The starting design was a 93-residue minibinder that laid its second and third helices against a helical surface of a bacterial DNA-binding transcriptional regulator of the FrmR family.

Target sequence: MSSDASESCCTDSALKTVQPHKRQLLQRLKRVEGQVRGIANMVEADRYCVDVLTQVQAARAALDAVSLQIMQDHLRGCVQKAVQQGEGERVIQEMVGLLAKWRG

Starting design: SRRAMERLKRRADKLLRKLERDFPDKEEVKQIKALVEALFDHFENIVVNSRQGRQVLYILVDIFEEEADQSDNPYIRELLRIMAEFLRAVARR

Computed backbone of the complex, before any changes:
Amino acid sequence: MSSDASESCCTDSALKTVQPHKRQLLQRLKRVEGQVRGIANMVEADRYCVDVLTQVQAARAALDAVSLQIMQDHLRGCVQKAVQQGEGERVIQEMVGLLAKWRG
Amino acid sequence: SRRAMERLKRRADKLLRKLERDFPDKEEVKQIKALVEALFDHFENIVVNSRQGRQVLYILVDIFEEEADQSDNPYIRELLRIMAEFLRAVARR
Repeated sequence: MSSDASESCCTDSALKTVQPHKRQLLQRLKRVEGQVRGIANMVEADRYCVDVLTQVQAARAALDAVSLQIMQDHLRGCVQKAVQQGEGERVIQEMVGLLAKWRG
Repeated sequence: SRRAMERLKRRADKLLRKLERDFPDKEEVKQIKALVEALFDHFENIVVNSRQGRQVLYILVDIFEEEADQSDNPYIRELLRIMAEFLRAVARR
């Protein structure tokens, strides 16, 4: 049996995930887009480098929050599916794989 | 601690035996048993050395507790809580 486990916790053959908080995620990403644009403007204006770096870190933290939301929603779906429909071994192995790969 | 994790495993084993006895032939019973056993098998020796990895573990703890709160079967509810406690112990290691 192949050890190439899917990166997804779900067994969706189309490799798609319904985002239960899609509107919220898109609004957060739109905000991050604005932050990045603001950073570019600061660089163009030769703003103090520490201020630019601070804004870069803020944008990075905002993206990390988006990533955690997506991961949490995905894992919640996987656990619910494993409890209701089975495939617990595969779901657990997916969780372990995510732990090994998730570095922030 | 290792003692805490061994106690959780014993509690889970006891509950799984009761669940299999009281609800024989239920597919849900087979599914939760496989999930519990896989969790213990794969997480028992995991050491997480990063803040981000611990965040994922605590997210999983919250998810199993949420699922427990929605379960109508008292044995399954407690098993889900045991799994959450086990992951919390892994995170604290």

All structures and changes in binding came from a structure prediction model and its scoring of the interface, not from experiment.

Binder residues Leu35, Ala38, Leu39 and Phe43 gathered around target Ile92, while binder Val56, Leu57, Leu60, Ile63 and Phe64 covered a hydrophobic surface formed by target Met71, Leu75, Val79, Met95 and Leu99. Binder His42 hydrogen-bonded to target Glu89, and binder Glu66 formed a salt bridge with target Arg76. Each design was built on and compared with the current lead, initially this sequence. Substitutions always refer to the binder.

With Q31I and H42Y, predicted binding was much weaker. Binder Ile31 kept target Gly86 but lost Gln85. Tyr42 preserved the histidine's contacts and added a hydrogen bond to target Gln93, while binder Phe43 lost target Met95. These modest changes did not readily explain so large a drop.

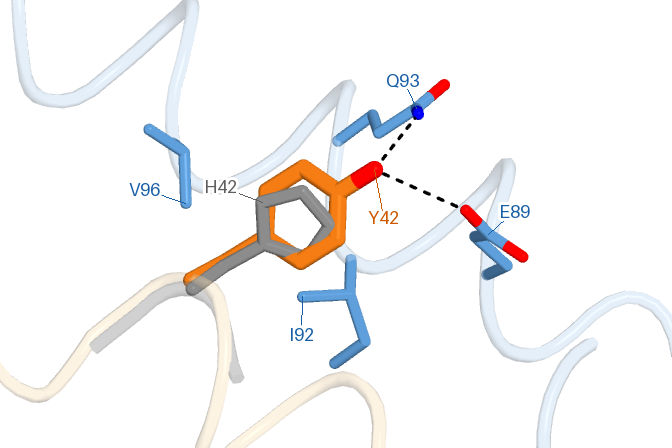
H42Y, with the old side chain in gray, the new one in orange, and target Glu89, Ile92, Gln93 and Val96 in blue. Each close-up shows one of several predicted models, with close polar atoms joined by dashes; the discussion ignores those that don't recur across predictions.

The design carrying I46F, L57A and L60E ranked far worse and could not be placed reliably on the target. The original side chains had covered target Val96, Leu99, Leu75 and Met95. Burying a glutamate against the last two would probably be costly, although its effect was not isolated.

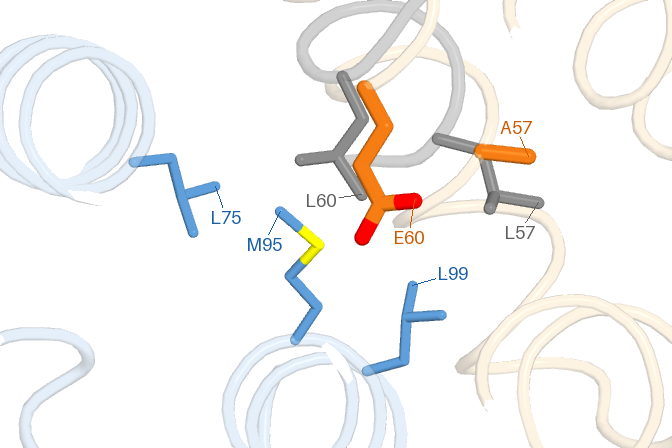
L60E and L57A, superimposed on the lead's pose, with target Leu75, Met95 and Leu99.

F43Q, L57G and L60V together left predicted affinity about the same. Binder Gln43 gave up the phenylalanine's contacts with target Ile92, Met95, Val96 and Leu99, Gly57 only grazed target Leu99, and Val60 kept just target Met95. New packing elsewhere, including binder Leu87 against target Met95, may have compensated. The substitutions were not retained.

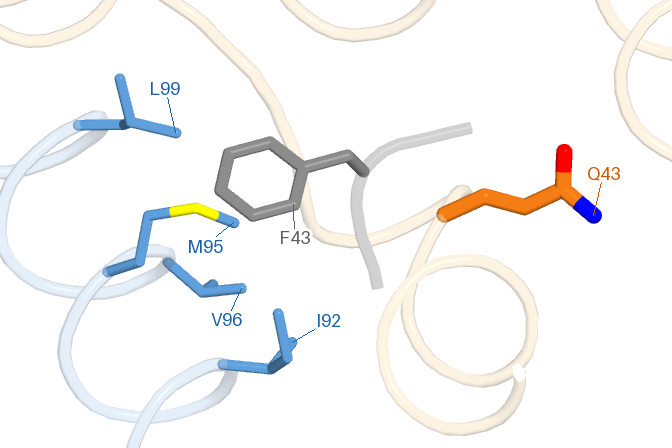
F43Q beside target Ile92, Met95, Val96 and Leu99.

Combining A38E with Q52I gave a design that was inferior by the score. Binder Ile52 added target Asp64 and Leu68 to the existing Trp102 contact. However, binder Glu38 put a negative charge beside target Glu89, which lost its hydrogen bond to binder His42. Repulsion plausibly outweighed the extra packing.

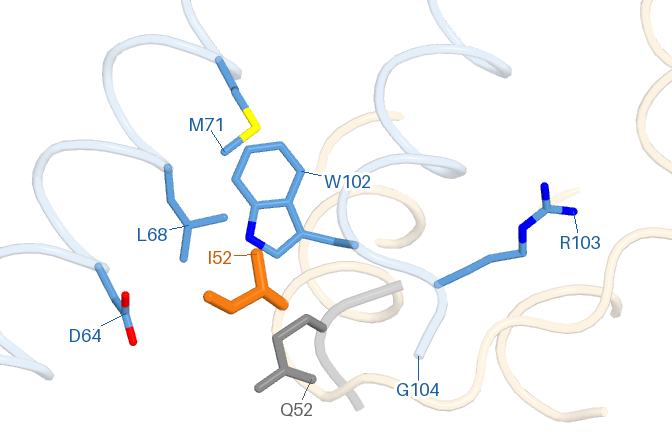
Q52I with target Asp64, Leu68, Met71 and Trp102.

L57F with E66K came out far behind in the prediction, with no dependable binding pose. Binder Leu57 had rested on target Leu99, where a phenyl ring might not fit, and lysine reversed the charge that had paired with target Arg76. Either change could have been responsible.

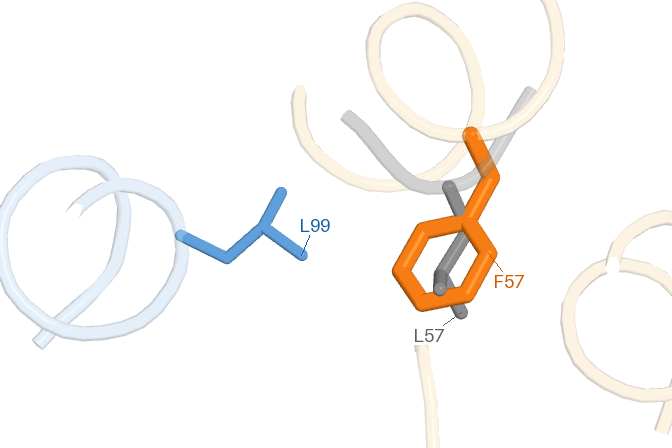
L57F next to target Leu99.

For A38V, I46A and E67R, predicted affinity was much lower, and the binder's placement was uncertain. The substitutions added a branched side chain against target Glu89 and Ile92, shortened the one covering target Val96, and reversed a charge beside target Gln80. Their effects could not be separated.

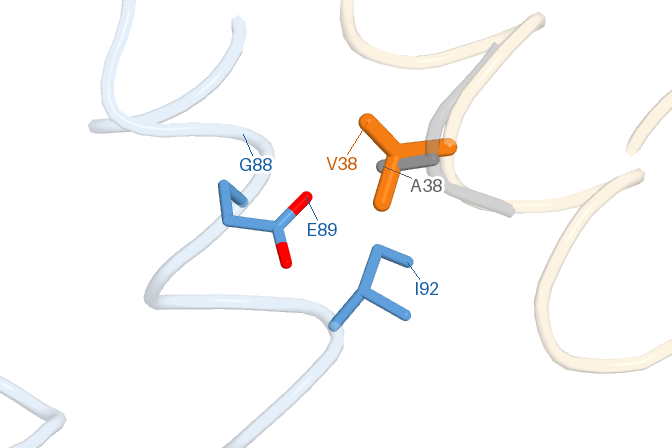
A38V near target Gly88, Glu89 and Ile92.

A design with A38Q, S50E and L57V ranked far worse. Binder Glu50 reached target Arg103, and Val57 still met target Leu99. Gln38 stayed against target Glu89 and Ile92, but binder His42 lost its hold on that glutamate and binder Leu35 lost target Gly88. Since neutral glutamine accompanied the same lost hydrogen bond as glutamate, bulk at position 38 may have mattered as well as charge.

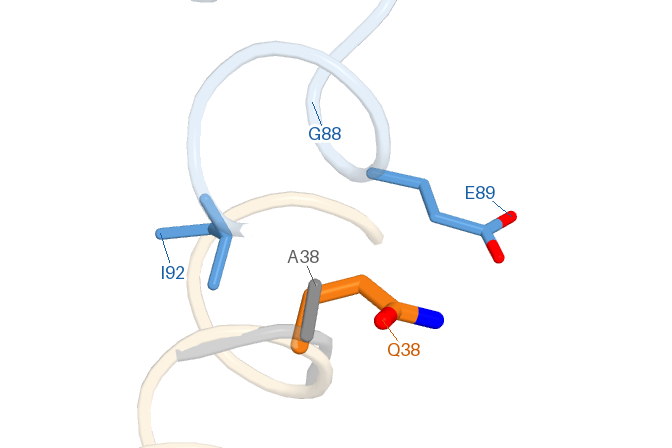
A38Q alongside target Gly88, Glu89 and Ile92.

After Q52F, L60R and E66D, predicted binding was far weaker and no trustworthy pose emerged. Arginine brought charge to the position facing hydrophobic target Leu75 and Met95, and the shorter aspartate may have struggled to reach target Arg76. The effect of phenylalanine near target Trp102 remained unclear.

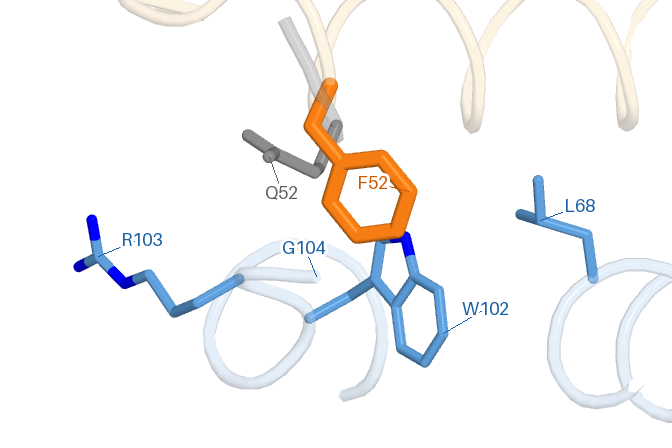
Q52F, overlaid on the lead's pose, with target Leu68, Trp102 and Arg103.

Q55W and L60M came out about level with the current lead. Binder Trp55 lay on target Leu68 as glutamine had, and Met60 preserved the contacts with target Leu75 and Met95, consistent with a flexible hydrophobic chain standing in for leucine. Binder Ser50 gained a hydrogen bond to the backbone of target Trp102, but the design was not carried forward.

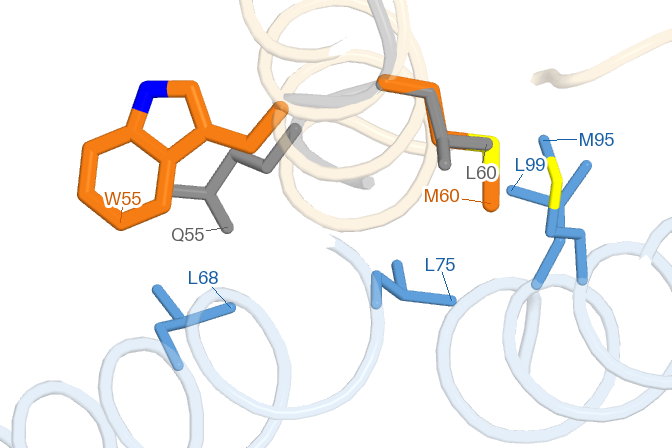
L60M and Q55W with target Leu68, Leu75, Met95 and Leu99.

The combination of A38Q, L60W and I63Y was markedly inferior by the score, and its docking was unresolved. Binder Leu60 and Ile63 had shared target Leu75, so two large aromatic rings may have overfilled that region. A38Q had also appeared in an earlier low-ranking design.

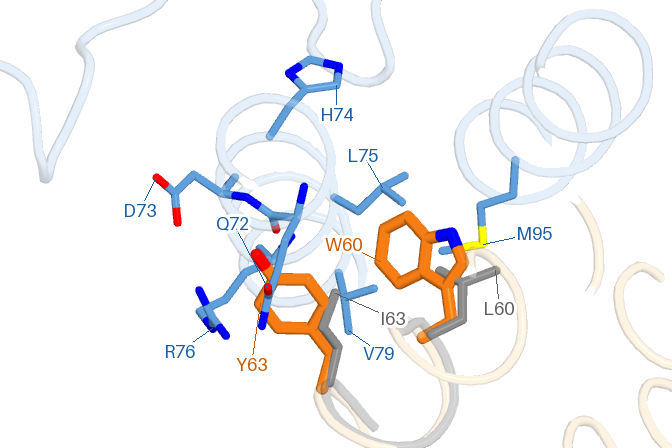
L60W and I63Y, placed on the lead's pose, with target Leu75, Arg76, Val79 and Met95.

With A38G and F43H, predicted affinity was far lower. Binder Gly38 scarcely reached target Glu89 and Ile92, His43 made no lasting contact, and His42 left target Ile92. New hydrogen bonds to target Gln80 and Gln93 did not compensate. Losing binder Phe43 had been tolerated once, so further uncovering of target Ile92, or glycine's tendency to destabilize helices, may have contributed.

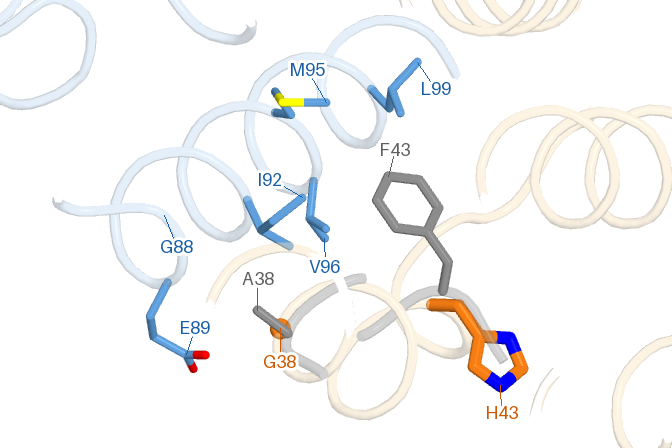
F43H and A38G with target Glu89, Ile92, Met95, Val96 and Leu99.

A38E paired with L60K ranked far worse, and the complex could not be modelled with confidence. In the lead's pose, the substitutions would set an acid beside target Glu89 and a charged amine against target Leu75 and Met95, both probably unfavorable.

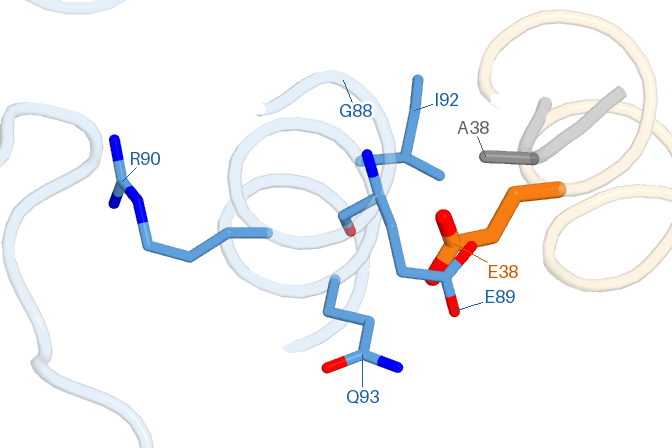
A38E, superimposed on the lead's pose, near target Glu89, Ile92 and Gln93.

With Q52M and G53Q, predicted binding was stronger. Binder Met52 spanned target Asp64, Leu68 and Trp102, where glutamine had met only the tryptophan. Binder Gly53 had made little contact, whereas Gln53 packed against target Leu99, Trp102 and Arg103 and hydrogen-bonded to the Leu99 backbone. Binder Ser50 also bonded to the backbone of target Trp102. Filling this sparsely packed end of the interface probably helped, and the design became the current lead.

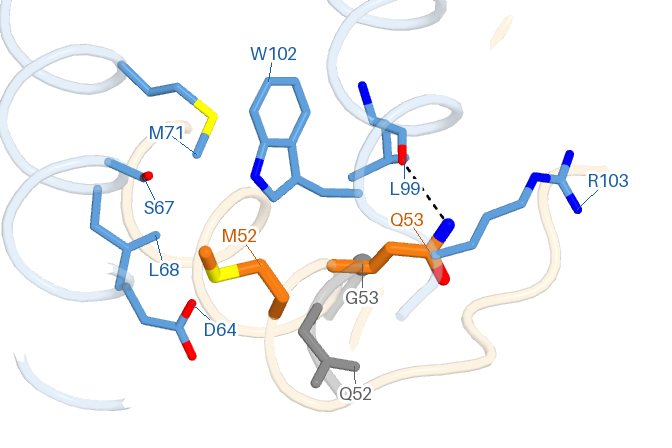
Q52M and G53Q with target Asp64, Leu68, Leu99, Trp102 and Arg103.

F43L, M52L and L60F put the next design far behind in the prediction. Binder Leu43 kept target Met95 but lost Ile92 and Val96, and Leu52 lost target Leu68. Binder Phe60 added target Val79 to its contacts, which evidently did not offset the other changes.

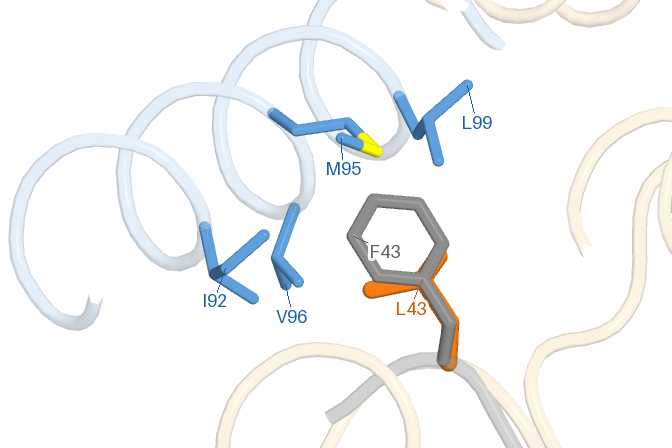
F43L facing target Ile92, Met95, Val96 and Leu99.

S50M and M52A left predicted binding essentially unchanged. Binder position 50 lost its hydrogen bond and position 52 its packing with target Asp64, Leu68 and Trp102. Both now touched target Arg103, while binder Val56 regained target Trp102. Binder Met52 thus appeared dispensable in this combination, although the current lead was kept.

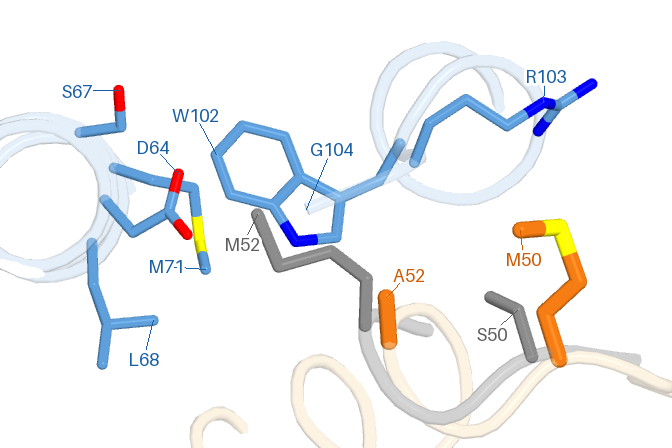
M52A and S50M with target Asp64, Leu68, Trp102 and Arg103.

The design containing A38S, Q53F and I63V was far inferior by the score. Binder Ser38 gained a hydrogen bond to target Glu89, but Phe53, whose side chain cannot make such bonds, kept only packing against target Leu99. The shorter Val63 lost target Leu75, and binder Ser50 lost its bond to the target backbone. Losses at several sites probably added up.

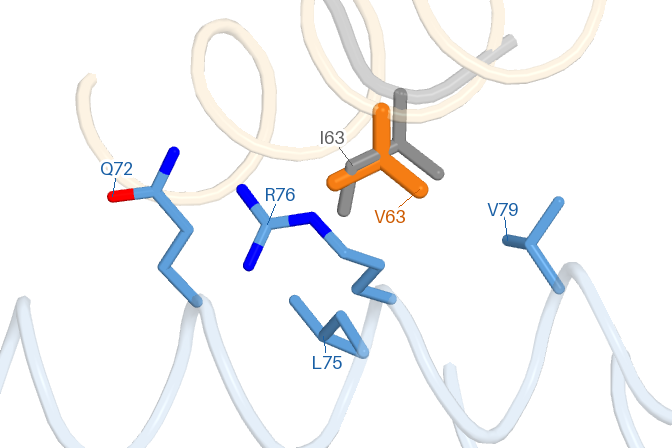
I63V beside target Gln72, Leu75, Arg76 and Val79.

Q31H, N49E and V56I gave higher predicted affinity. Binder His31 kept target Gln85 and Gly86, added packing against Val83, and hydrogen-bonded to the backbones of target Val83 and Gln84. Binder Glu49 formed a salt bridge with target Arg103, which asparagine had only brushed. The larger Ile56 reached target Trp102 while retaining Met71 and Leu99. Any of the three could have contributed, and all passed into the current lead.

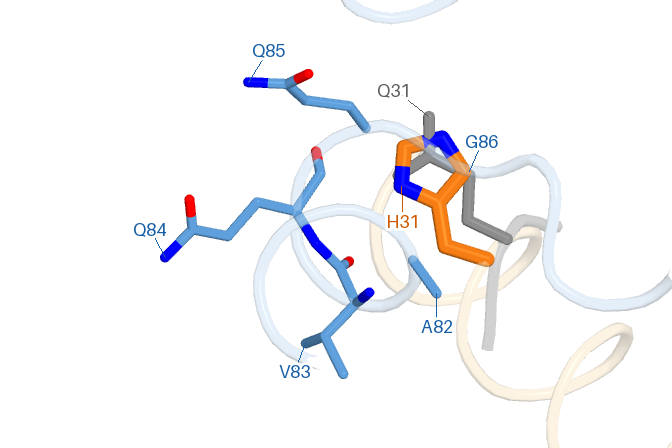
Q31H with target Val83, Gln84, Gln85 and Gly86.

A design with Q53H, I63S and Q70N ranked worse. Binder His53 bonded to the backbones of target Leu99 and Trp102 but stopped packing against the latter, and binder Ser50 lost its hydrogen bond. Ser63 lost target Leu75 and Val79, and Asn70 gave up a marginal contact with target Gln80. Reduced hydrophobic cover at position 63 was a plausible cause.

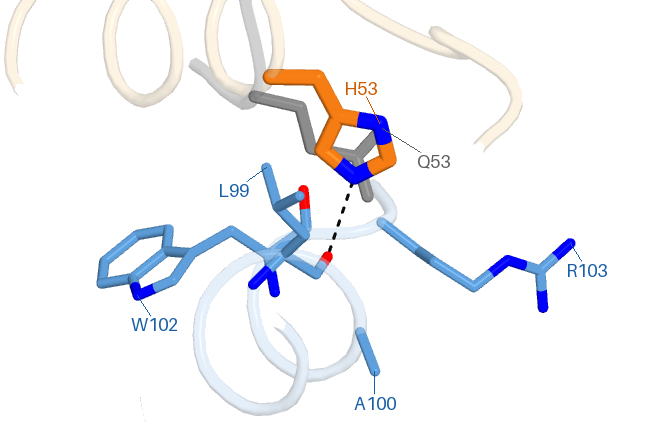
Q53H near target Leu99, Ala100, Trp102 and Arg103.

With L35Y, S50Y and E66Y, predicted binding was much weaker. Binder Tyr35 gained target Val83, but binder His31 lost its packing and hydrogen bond there. Tyr50 bonded to the backbone of target Arg103 instead of Trp102, and that arginine lost its salt bridge to binder Glu49. Tyr66 could not replace the salt bridge to target Arg76. The rings seemed to gain contacts at the expense of existing ones.

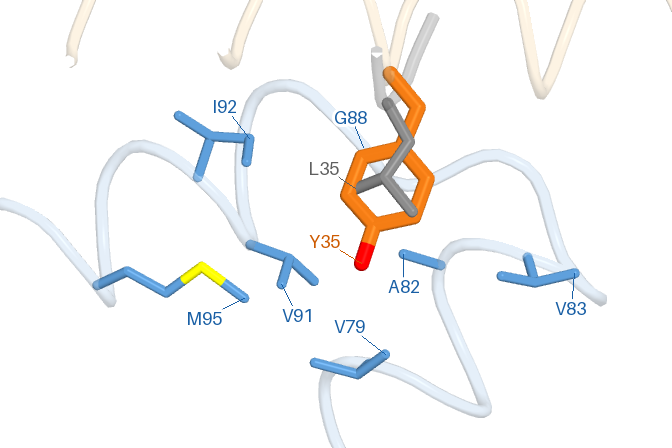
L35Y among target Ala82, Val83, Gly88 and Ile92.

The best design overall carried Q31H, N49E, Q52M, G53Q and V56I. It ranked better than the starting design, and its interface was predicted with confidence.

Final sequence: SRRAMERLKRRADKLLRKLERDFPDKEEVKHIKALVEALFDHFENIVVESRMQRQILYILVDIFEEEADQSDNPYIRELLRIMAEFLRAVARR

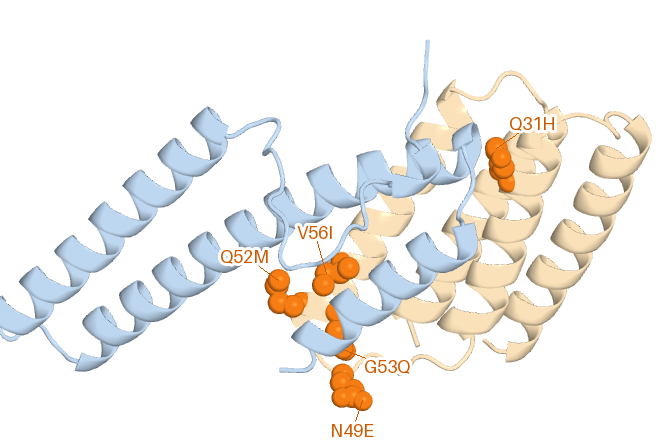
The final complex, with the target in pale blue, the binder in pale orange, and side chains that differ from the start as orange spheres.

Taken together, the predictions favored a hydrophobic core of moderately sized side chains, although no substitution was tested alone. Binder position 60, facing target Leu75 and Met95, accepted leucine, methionine or valine, whereas every design with a charged or aromatic residue there fell far behind. Isoleucine was preferred at binder position 63, over target Leu75 and Val79. Binder Leu35, Ala38, Leu39, His42 and Phe43 covered target Ile92, and every design that replaced Ala38, whether with something larger or smaller, ranked worse. Binder Phe43 and Leu57 could be spared in one combination only.

Around this core, the predictions favored acids at binder positions 49 and 66 to pair with target Arg103 and Arg76, and histidine at 31 and glutamine at 53 to bond with the target backbone. Binder Ile56 and the more replaceable Met52 supplied hydrophobic cover for target Trp102. The predictions disfavored charge in the core, an acid beside target Glu89, and bulky additions that came at the cost of established hydrogen bonds or salt bridges.